Client: Which surface does my nanobody cover on the Halobacterial output domain-containing protein from Haloarcula?
Target sequence: MKRPVDPSTPVHIAVKETIAALEDCHPTQLGSLEMVVDGERLDAVLDAPSEELPMLFQYCGYTVSVDDTGTLCVEN
Starting nanobody: EVQLLESGGGLVQAGDSLRLSCAASGRISSNALVGWFRQAPGKEREFVAAIVWSGDLTYYADSVKGRFTISRDNAKNTVYLQMNSLKPEDTAIYYCAAPTIGGIVSTRREDEYDYWGQGTQVTVSS

Consultant: It covers a strand carrying the target's Met55, Leu56 and Phe57, the loop leading into it, and nearby helical residues including Arg41 and Glu52. CDR3 lies along that strand, while CDR2 reaches toward the target's Cys73 and Glu75. Numbering is sequential along each chain, without an antibody scheme. Every structure and binding outcome here is computed rather than measured.

Client: Would I regret ordering valine 105 to tryptophan?

Consultant: Probably; predicted binding gets worse, so the starting design remains the current lead. Val105 in CDR3 makes a backbone hydrogen bond with the target's Leu56. With tryptophan, no reliable bound arrangement emerges. The large ring may not fit where the backbones meet.

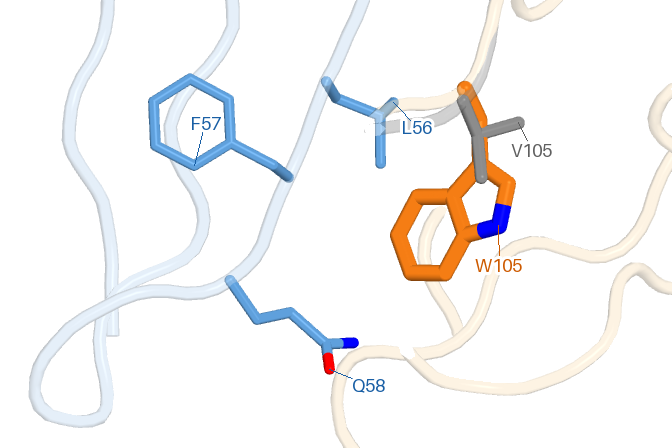
Valine 105 to tryptophan near Leu56, Phe57 and Gln58, with the old side chain gray, the new one orange and target residues blue. Here and below, any dashes link polar atoms that lie close in one sampled model; the text goes by what most predictions agree on, which may be fewer bonds.

Client: Does arginine 109 to leucine damage the interface?

Consultant: No, predicted binding benefits, and this becomes the current lead. The CDR3 arginine forms a salt bridge with the target's Glu52, whereas leucine simply rests against it. The contacts don't explain the gain, though exposed salt bridges are often worth little because water competes for both charges.

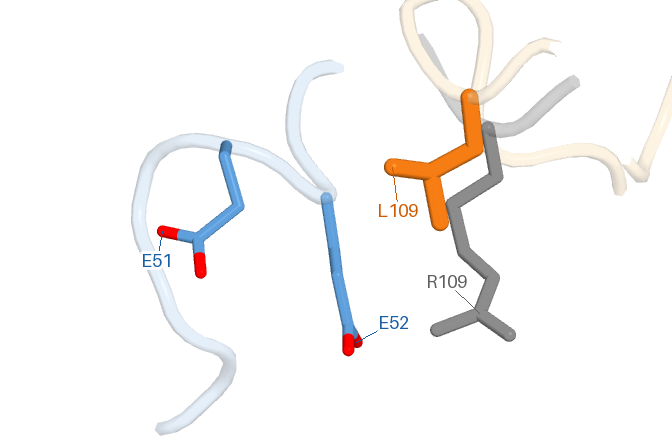
Arginine 109 to leucine beside the target's Glu51 and Glu52.

Client: How does arginine 108 to tyrosine change affinity?

Consultant: It lowers predicted affinity sharply, so arginine stays. This CDR3 residue hydrogen-bonds to the backbone of the target's Leu53 and lies against Leu53 and Pro54. The tyrosine variant has no dependable docked structure. A rigid ring probably cannot follow that loop as flexible arginine does.

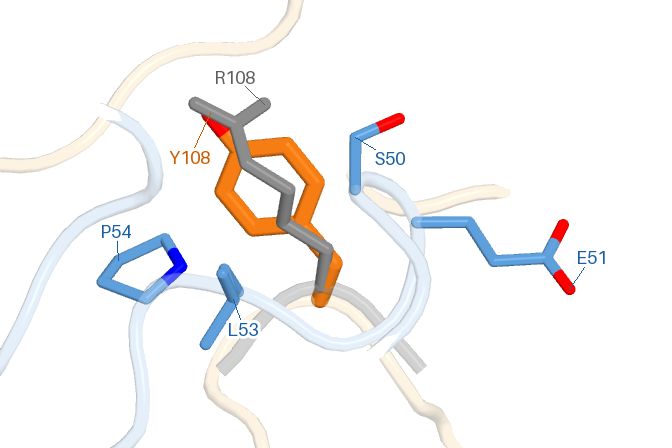
Arginine 108 to tyrosine near the target's Glu51, Leu53 and Pro54.

Client: Is valine 105 to isoleucine with threonine 107 to valine better or worse than the current lead?

Consultant: Better in the predictions, and both carry forward. These CDR3 positions keep their backbone hydrogen bonds to the target's Leu56 and Pro54, respectively. Val107 gives up threonine's additional bond to Pro54 but still touches both residues, and the binder's Leu33 now meets Leu56. Nonpolar side chains plausibly suit this greasy patch, though neither substitution can be credited separately.

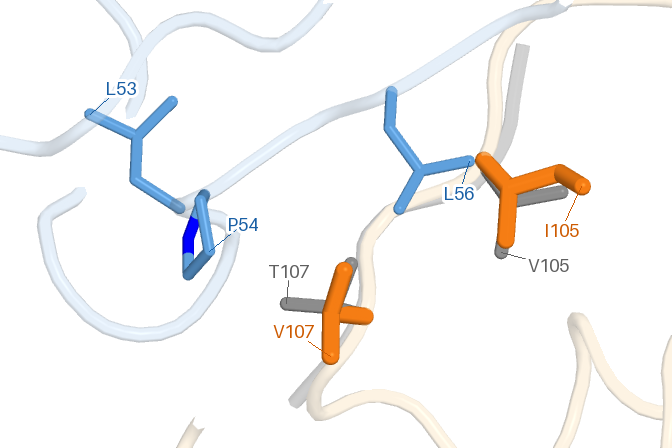
Threonine 107 to valine and valine 105 to isoleucine by the target's Leu53, Pro54 and Leu56.

Client: Is isoleucine 104 to leucine an order I'd regret?

Consultant: No, modelled binding improves, making this the current lead. Both CDR3 side chains nestle among the target's Arg41, Leu42, Met55 and Phe57, with a backbone hydrogen bond to Arg41. Leucine also reaches the target's Leu56 in this model. Since size is unchanged, its different branching probably fits the pocket better.

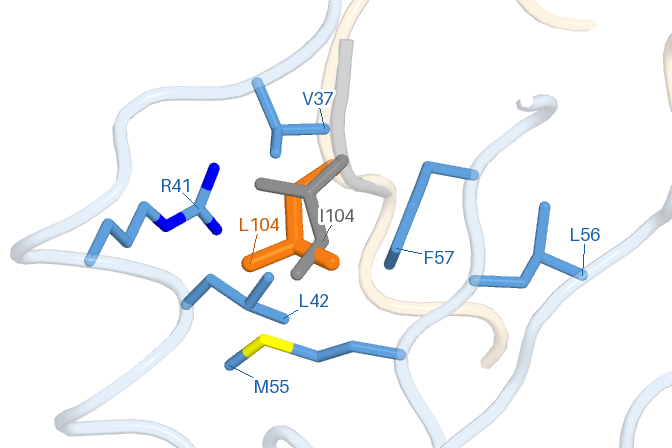
Isoleucine 104 to leucine among the target's Arg41, Leu42, Met55 and Phe57.

Client: Would the interface suffer from leucine 57 to histidine, glycine 103 to methionine, leucine 104 to serine and leucine 109 to lysine together?

Consultant: Yes, predicted binding suffers badly, and none is kept. His57 in CDR2 adds a hydrogen bond to the target's Glu75, Lys109 restores the salt bridge to its Glu52, and Met103, like glycine, only grazes the surface. Ser104 loses leucine's contacts with the target's Arg41, Leu42 and Met55. Underfilling that pocket is a plausible cause, but this variant doesn't isolate it.

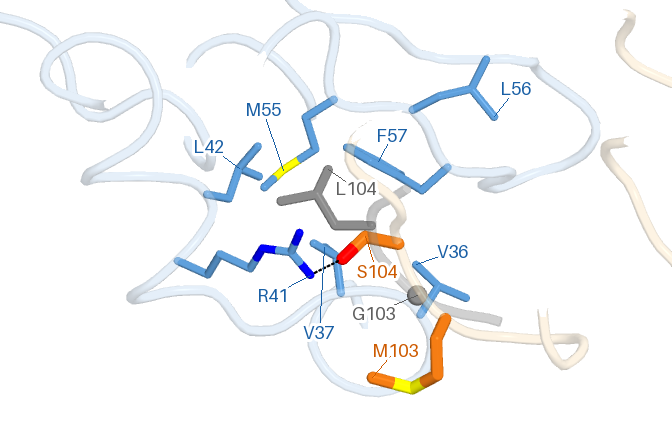
Leucine 104 to serine and glycine 103 to methionine near the target's Val37, Arg41, Met55 and Phe57.

Client: What happens to affinity with valine 34 to methionine, leucine 57 to methionine, threonine 58 to arginine and glutamate 110 to threonine?

Consultant: Predicted affinity rises, and all four enter the current lead. Met57 keeps leucine's contacts with the target's Thr63 and Glu75 and extends to Ser65 and Cys73, as a long, flexible side chain can. New hydrogen bonds link the binder's Asp56 backbone to Glu75 and its Ser106 to the target's Arg41. Positions 34, 58 and 110 make no lasting contact before or after, but could contribute indirectly.

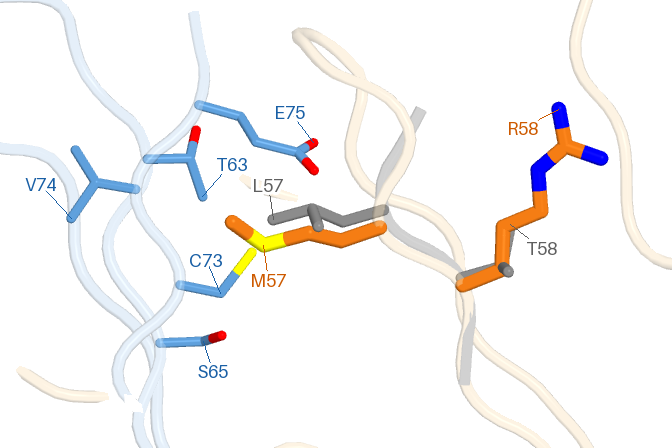
Leucine 57 to methionine and threonine 58 to arginine near the target's Thr63, Ser65, Cys73 and Glu75.

Client: Does glycine 102 to aspartate bind better or worse than the current lead?

Consultant: Neither; the prediction is about the same, so glycine stays. Neither residue at this CDR3 position holds on to the target, so the added charge probably sits in water.

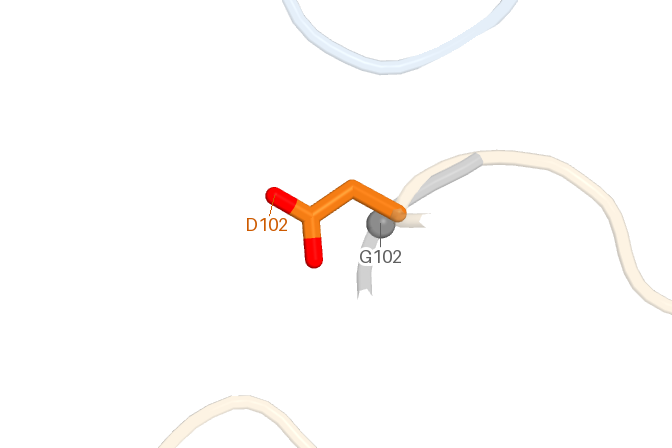
Glycine 102 to aspartate, with no target residue close enough to draw.

Client: Would I regret combining serine 54 to glycine, leucine 104 to phenylalanine, isoleucine 105 to methionine and leucine 109 to valine?

Consultant: Probably; predicted binding gets far worse, and the set is dropped. Phe104 adds contacts with the target's Val37 and Val45, Met105 keeps isoleucine's hold on its Leu56, and Val109 largely slips off its Glu52. Position 54 in CDR2 is marginal either way. The binder's Leu33 and Ser106 lose their links to the target's Leu56 and Arg41. Pocket crowding is possible, but the blame cannot be assigned.

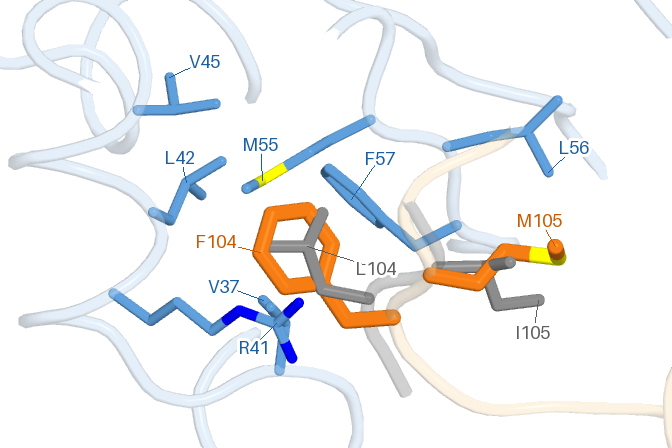
Leucine 104 to phenylalanine and isoleucine 105 to methionine by the target's Val37, Val45, Leu56 and Phe57.

Client: Can you tell whether tyrosine 59 to glycine with serine 106 to asparagine harms the interface?

Consultant: Yes, modelled binding suffers greatly, so neither is adopted. Tyr59 in CDR2 covers the target's Pro54 and Leu56, while glycine scarcely reaches Pro54. Asn106 keeps serine's bond to the target's Glu52 backbone and touches its Met55, but loses the bond to Arg41. CDR2 also loosens around the target's Thr63 and Glu75. Either substitution could be responsible.

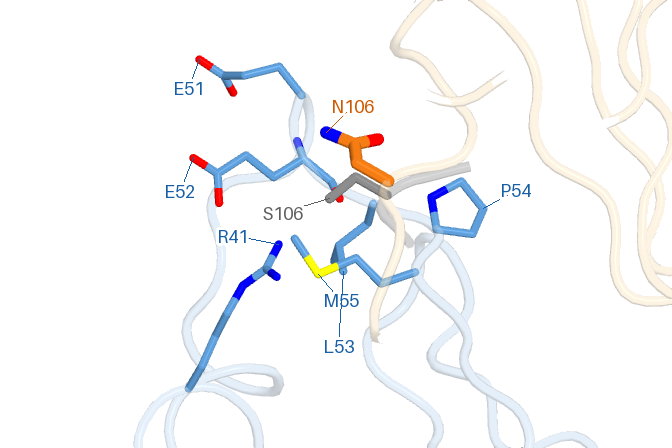
Serine 106 to asparagine near the target's Arg41, Glu52 and Met55.

Client: How do leucine 33 to valine and aspartate 56 to tyrosine affect affinity?

Consultant: They lower it in the predictions, and the current lead stands. Val33 in CDR1 seems too short to keep leucine's contact with the target's Leu56. Tyr56 in CDR2 leans on the target's Glu75 but lacks aspartate's backbone hydrogen bond to it. Either loss could matter.

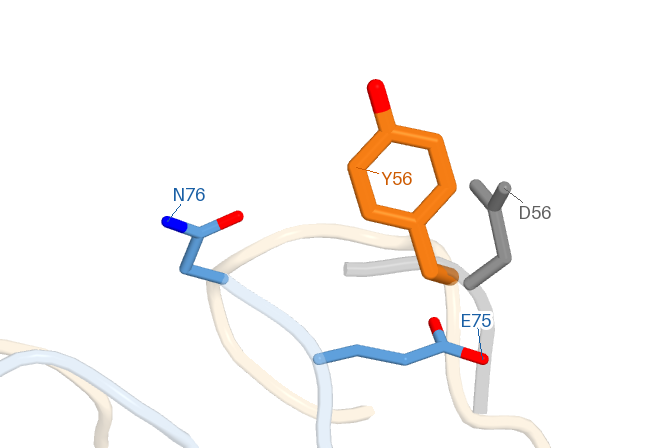
Aspartate 56 to tyrosine beside the target's Glu75 and Asn76.

Client: I'm considering serine 106 to tryptophan. Better or worse?

Consultant: Worse; expected binding drops, so serine stays. Its hydrogen bonds to the target's Arg41 and Glu52 backbone disappear, and tryptophan merely presses against Glu52 and Met55. This CDR3 site seems to suit a small hydroxyl that can both donate and accept bonds.

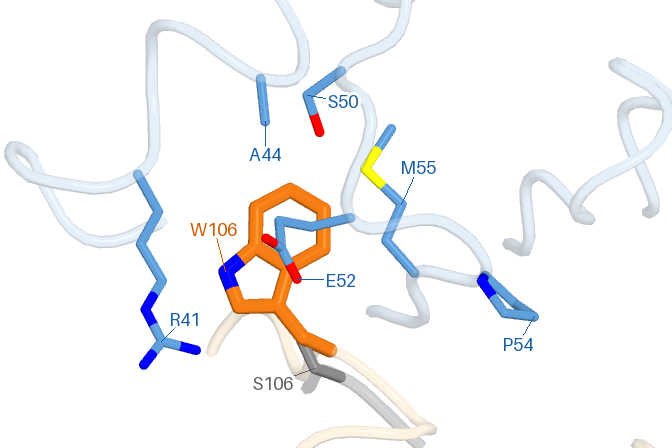
Serine 106 to tryptophan near the target's Arg41, Glu52 and Met55.

Client: Would I be sorry to order glycine 55 to leucine?

Consultant: Probably; predicted binding weakens, and glycine is retained. It only brushes the target's Glu75 and Asn76, while leucine contacts Thr63 and Asn76. However, the binder loses its Asp56 bond to Glu75 and its Ser106 and Glu112 links to the target's Arg41. A side chain here may distort CDR2 or shift the whole binder.

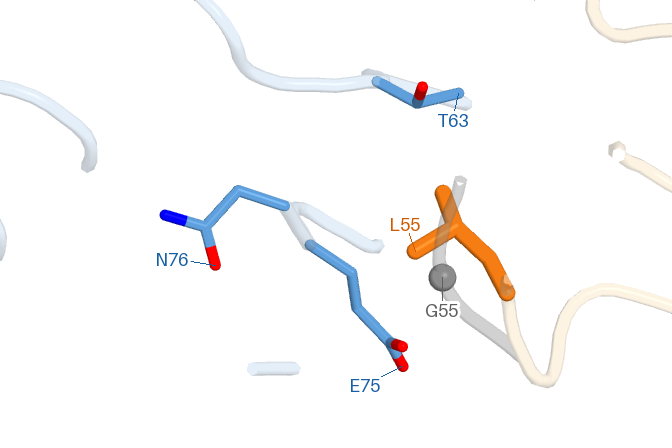
Glycine 55 to leucine near the target's Thr63, Glu75 and Asn76.

Client: Does tyrosine 59 to lysine hurt the interface?

Consultant: Yes, computed binding suffers, so tyrosine stays. Lysine still touches the target's Pro54 but loses its Leu56. A broad ring probably covers this nonpolar pair better than a slim, charged chain.

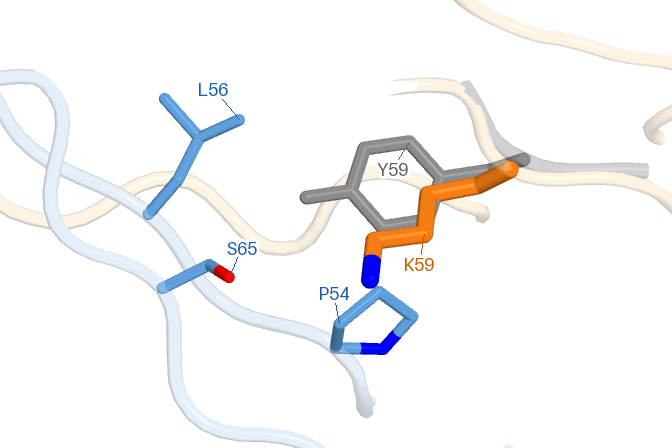
Tyrosine 59 to lysine near the target's Pro54, Leu56 and Ser65.

Client: What do isoleucine 105 to leucine and glutamate 112 to threonine do to affinity?

Consultant: Predicted affinity is essentially unchanged, and the current lead remains. Leu105 preserves the backbone bond and packing with the target's Leu56. Thr112 in CDR3 gives up the salt bridge to the target's Arg41, and the binder's Ser106 bond to Arg41 and Leu33 contact with Leu56 also go. Those links look dispensable, unless leucine compensates.

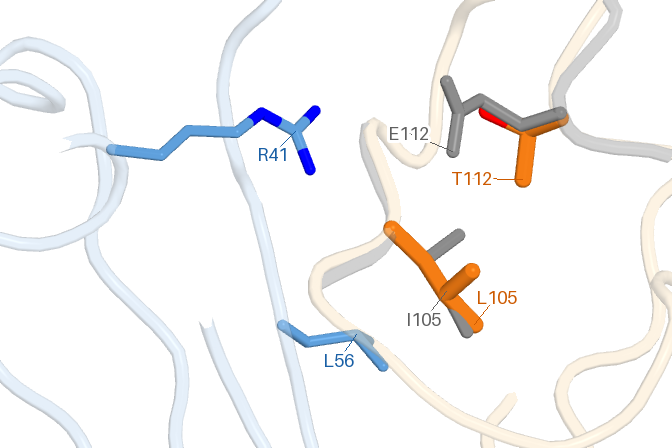
Isoleucine 105 to leucine and glutamate 112 to threonine by the target's Leu56 and Arg41.

Client: Would asparagine 31 to valine bind better or worse?

Consultant: About the same in the predictions, so it isn't taken up. Both residues merely skim the target's Gln58, suggesting this CDR1 position contributes little.

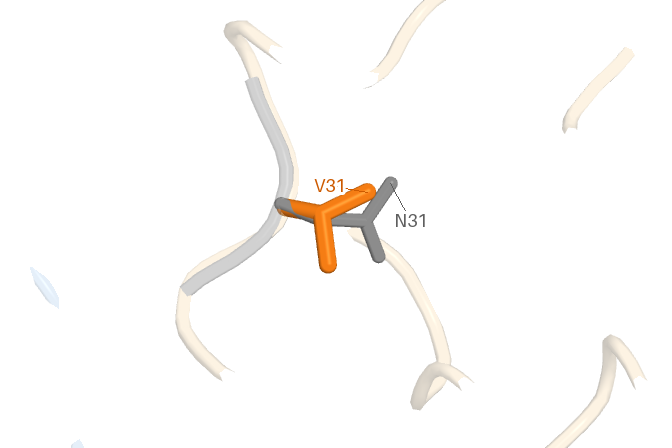
Asparagine 31 to valine, with no target residue close enough to draw.

Client: Would I regret glycine 55 to arginine, serine 106 to asparagine, arginine 108 to isoleucine and glutamate 112 to aspartate together?

Consultant: Probably; modelled binding gets much worse, and none carries forward. Asn106 loses serine's bonds to the target's Arg41 and Glu52. Ile108 still touches its Pro54, but has no polar tip and loses the bond to its Leu53 backbone. Arg55 finds no stable partner, while Asp112 keeps the salt bridge. The lost hydrogen bonds are plausible causes, though not separable here.

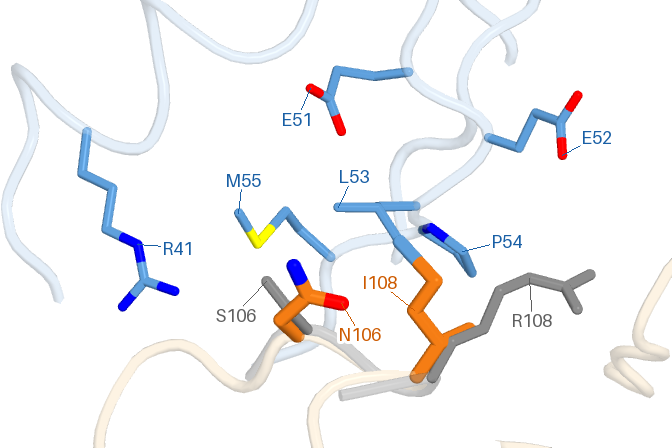
Serine 106 to asparagine and arginine 108 to isoleucine near the target's Arg41, Glu52, Leu53 and Pro54.

Client: Does leucine 104 to phenylalanine damage the interface on its own?

Consultant: Yes, predicted binding declines, so leucine stays. The ring reaches further, to the target's Val37, Val45 and Leu56, but position 104's backbone bond to Arg41 is lost, as is the bond from the binder's Ser106. Phenylalanine probably overfills the pocket despite touching more of it.

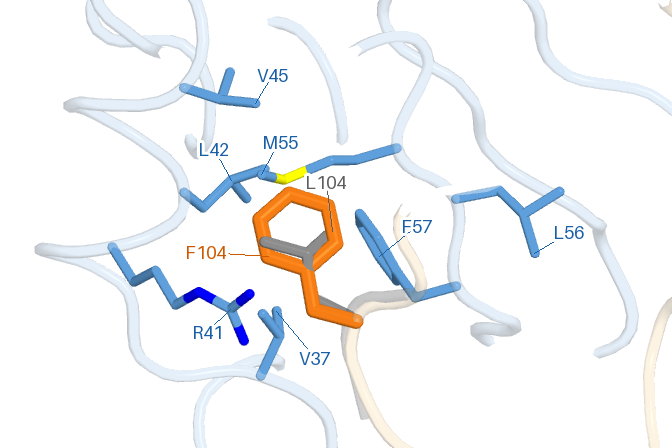
Leucine 104 to phenylalanine among the target's Val37, Arg41, Val45 and Phe57.

Client: How does tyrosine 59 to glycine with leucine 104 to glutamine change affinity?

Consultant: It lowers predicted affinity drastically, and neither is kept. No trustworthy complex emerges. The pair removes the ring covering the target's Pro54 and Leu56 and swaps the pocket-filling leucine for a polar amide; either could undermine docking.

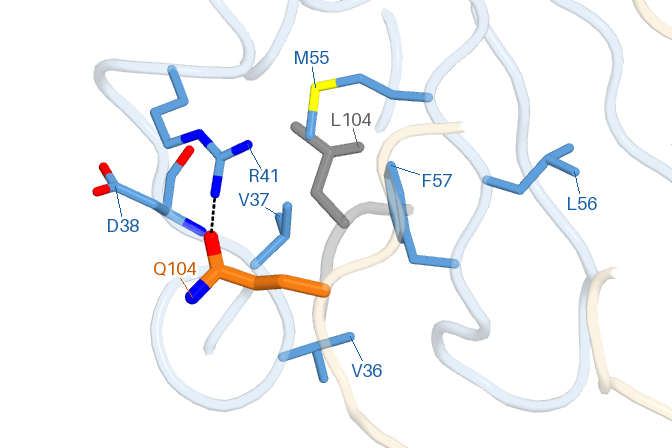
Leucine 104 to glutamine near the target's Val37, Arg41, Met55 and Phe57.

Client: Which design comes out best overall?

Consultant: The current lead, carrying Met34, Met57, Arg58, Leu104, Ile105, Val107, Leu109 and Thr110. It is predicted to bind far better than the start, with a confidently modelled interface.
Final sequence: EVQLLESGGGLVQAGDSLRLSCAASGRISSNALMGWFRQAPGKEREFVAAIVWSGDMRYYADSVKGRFTISRDNAKNTVYLQMNSLKPEDTAIYYCAAPTIGGLISVRLTDEYDYWGQGTQVTVSS

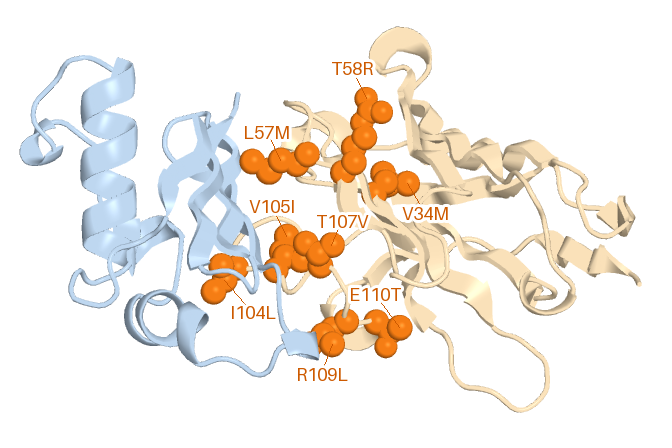
The whole final complex, target pale blue and binder pale orange, with side chains that differ from the start as orange spheres.

Client: What does this target want from a binder?

Consultant: The predictions favor a CDR3 whose positions 105 and 107 pair through the backbone with the target's Leu56 and Pro54, carrying modest aliphatic side chains. Leucine at 104 best suits the pocket formed by the target's Arg41, Leu42, Met55 and Phe57. The binder's Ser106 and Arg108 supply hydrogen bonds to the target's Glu52 and Leu53 backbone, while position 109 does better with leucine than with a salt-bridging arginine.

In CDR2, they favor glycine at 55, tyrosine at 59 over the target's Pro54 and Leu56, and, less certainly, methionine at 57 reaching its Ser65 and Cys73. Binder positions 31 and 102 appear tolerant. They argue against aromatic rings at 104, 105, 106 and 108, and probably against polar residues at 104. Extra contact seems unhelpful when it displaces the hydrogen bonds around it.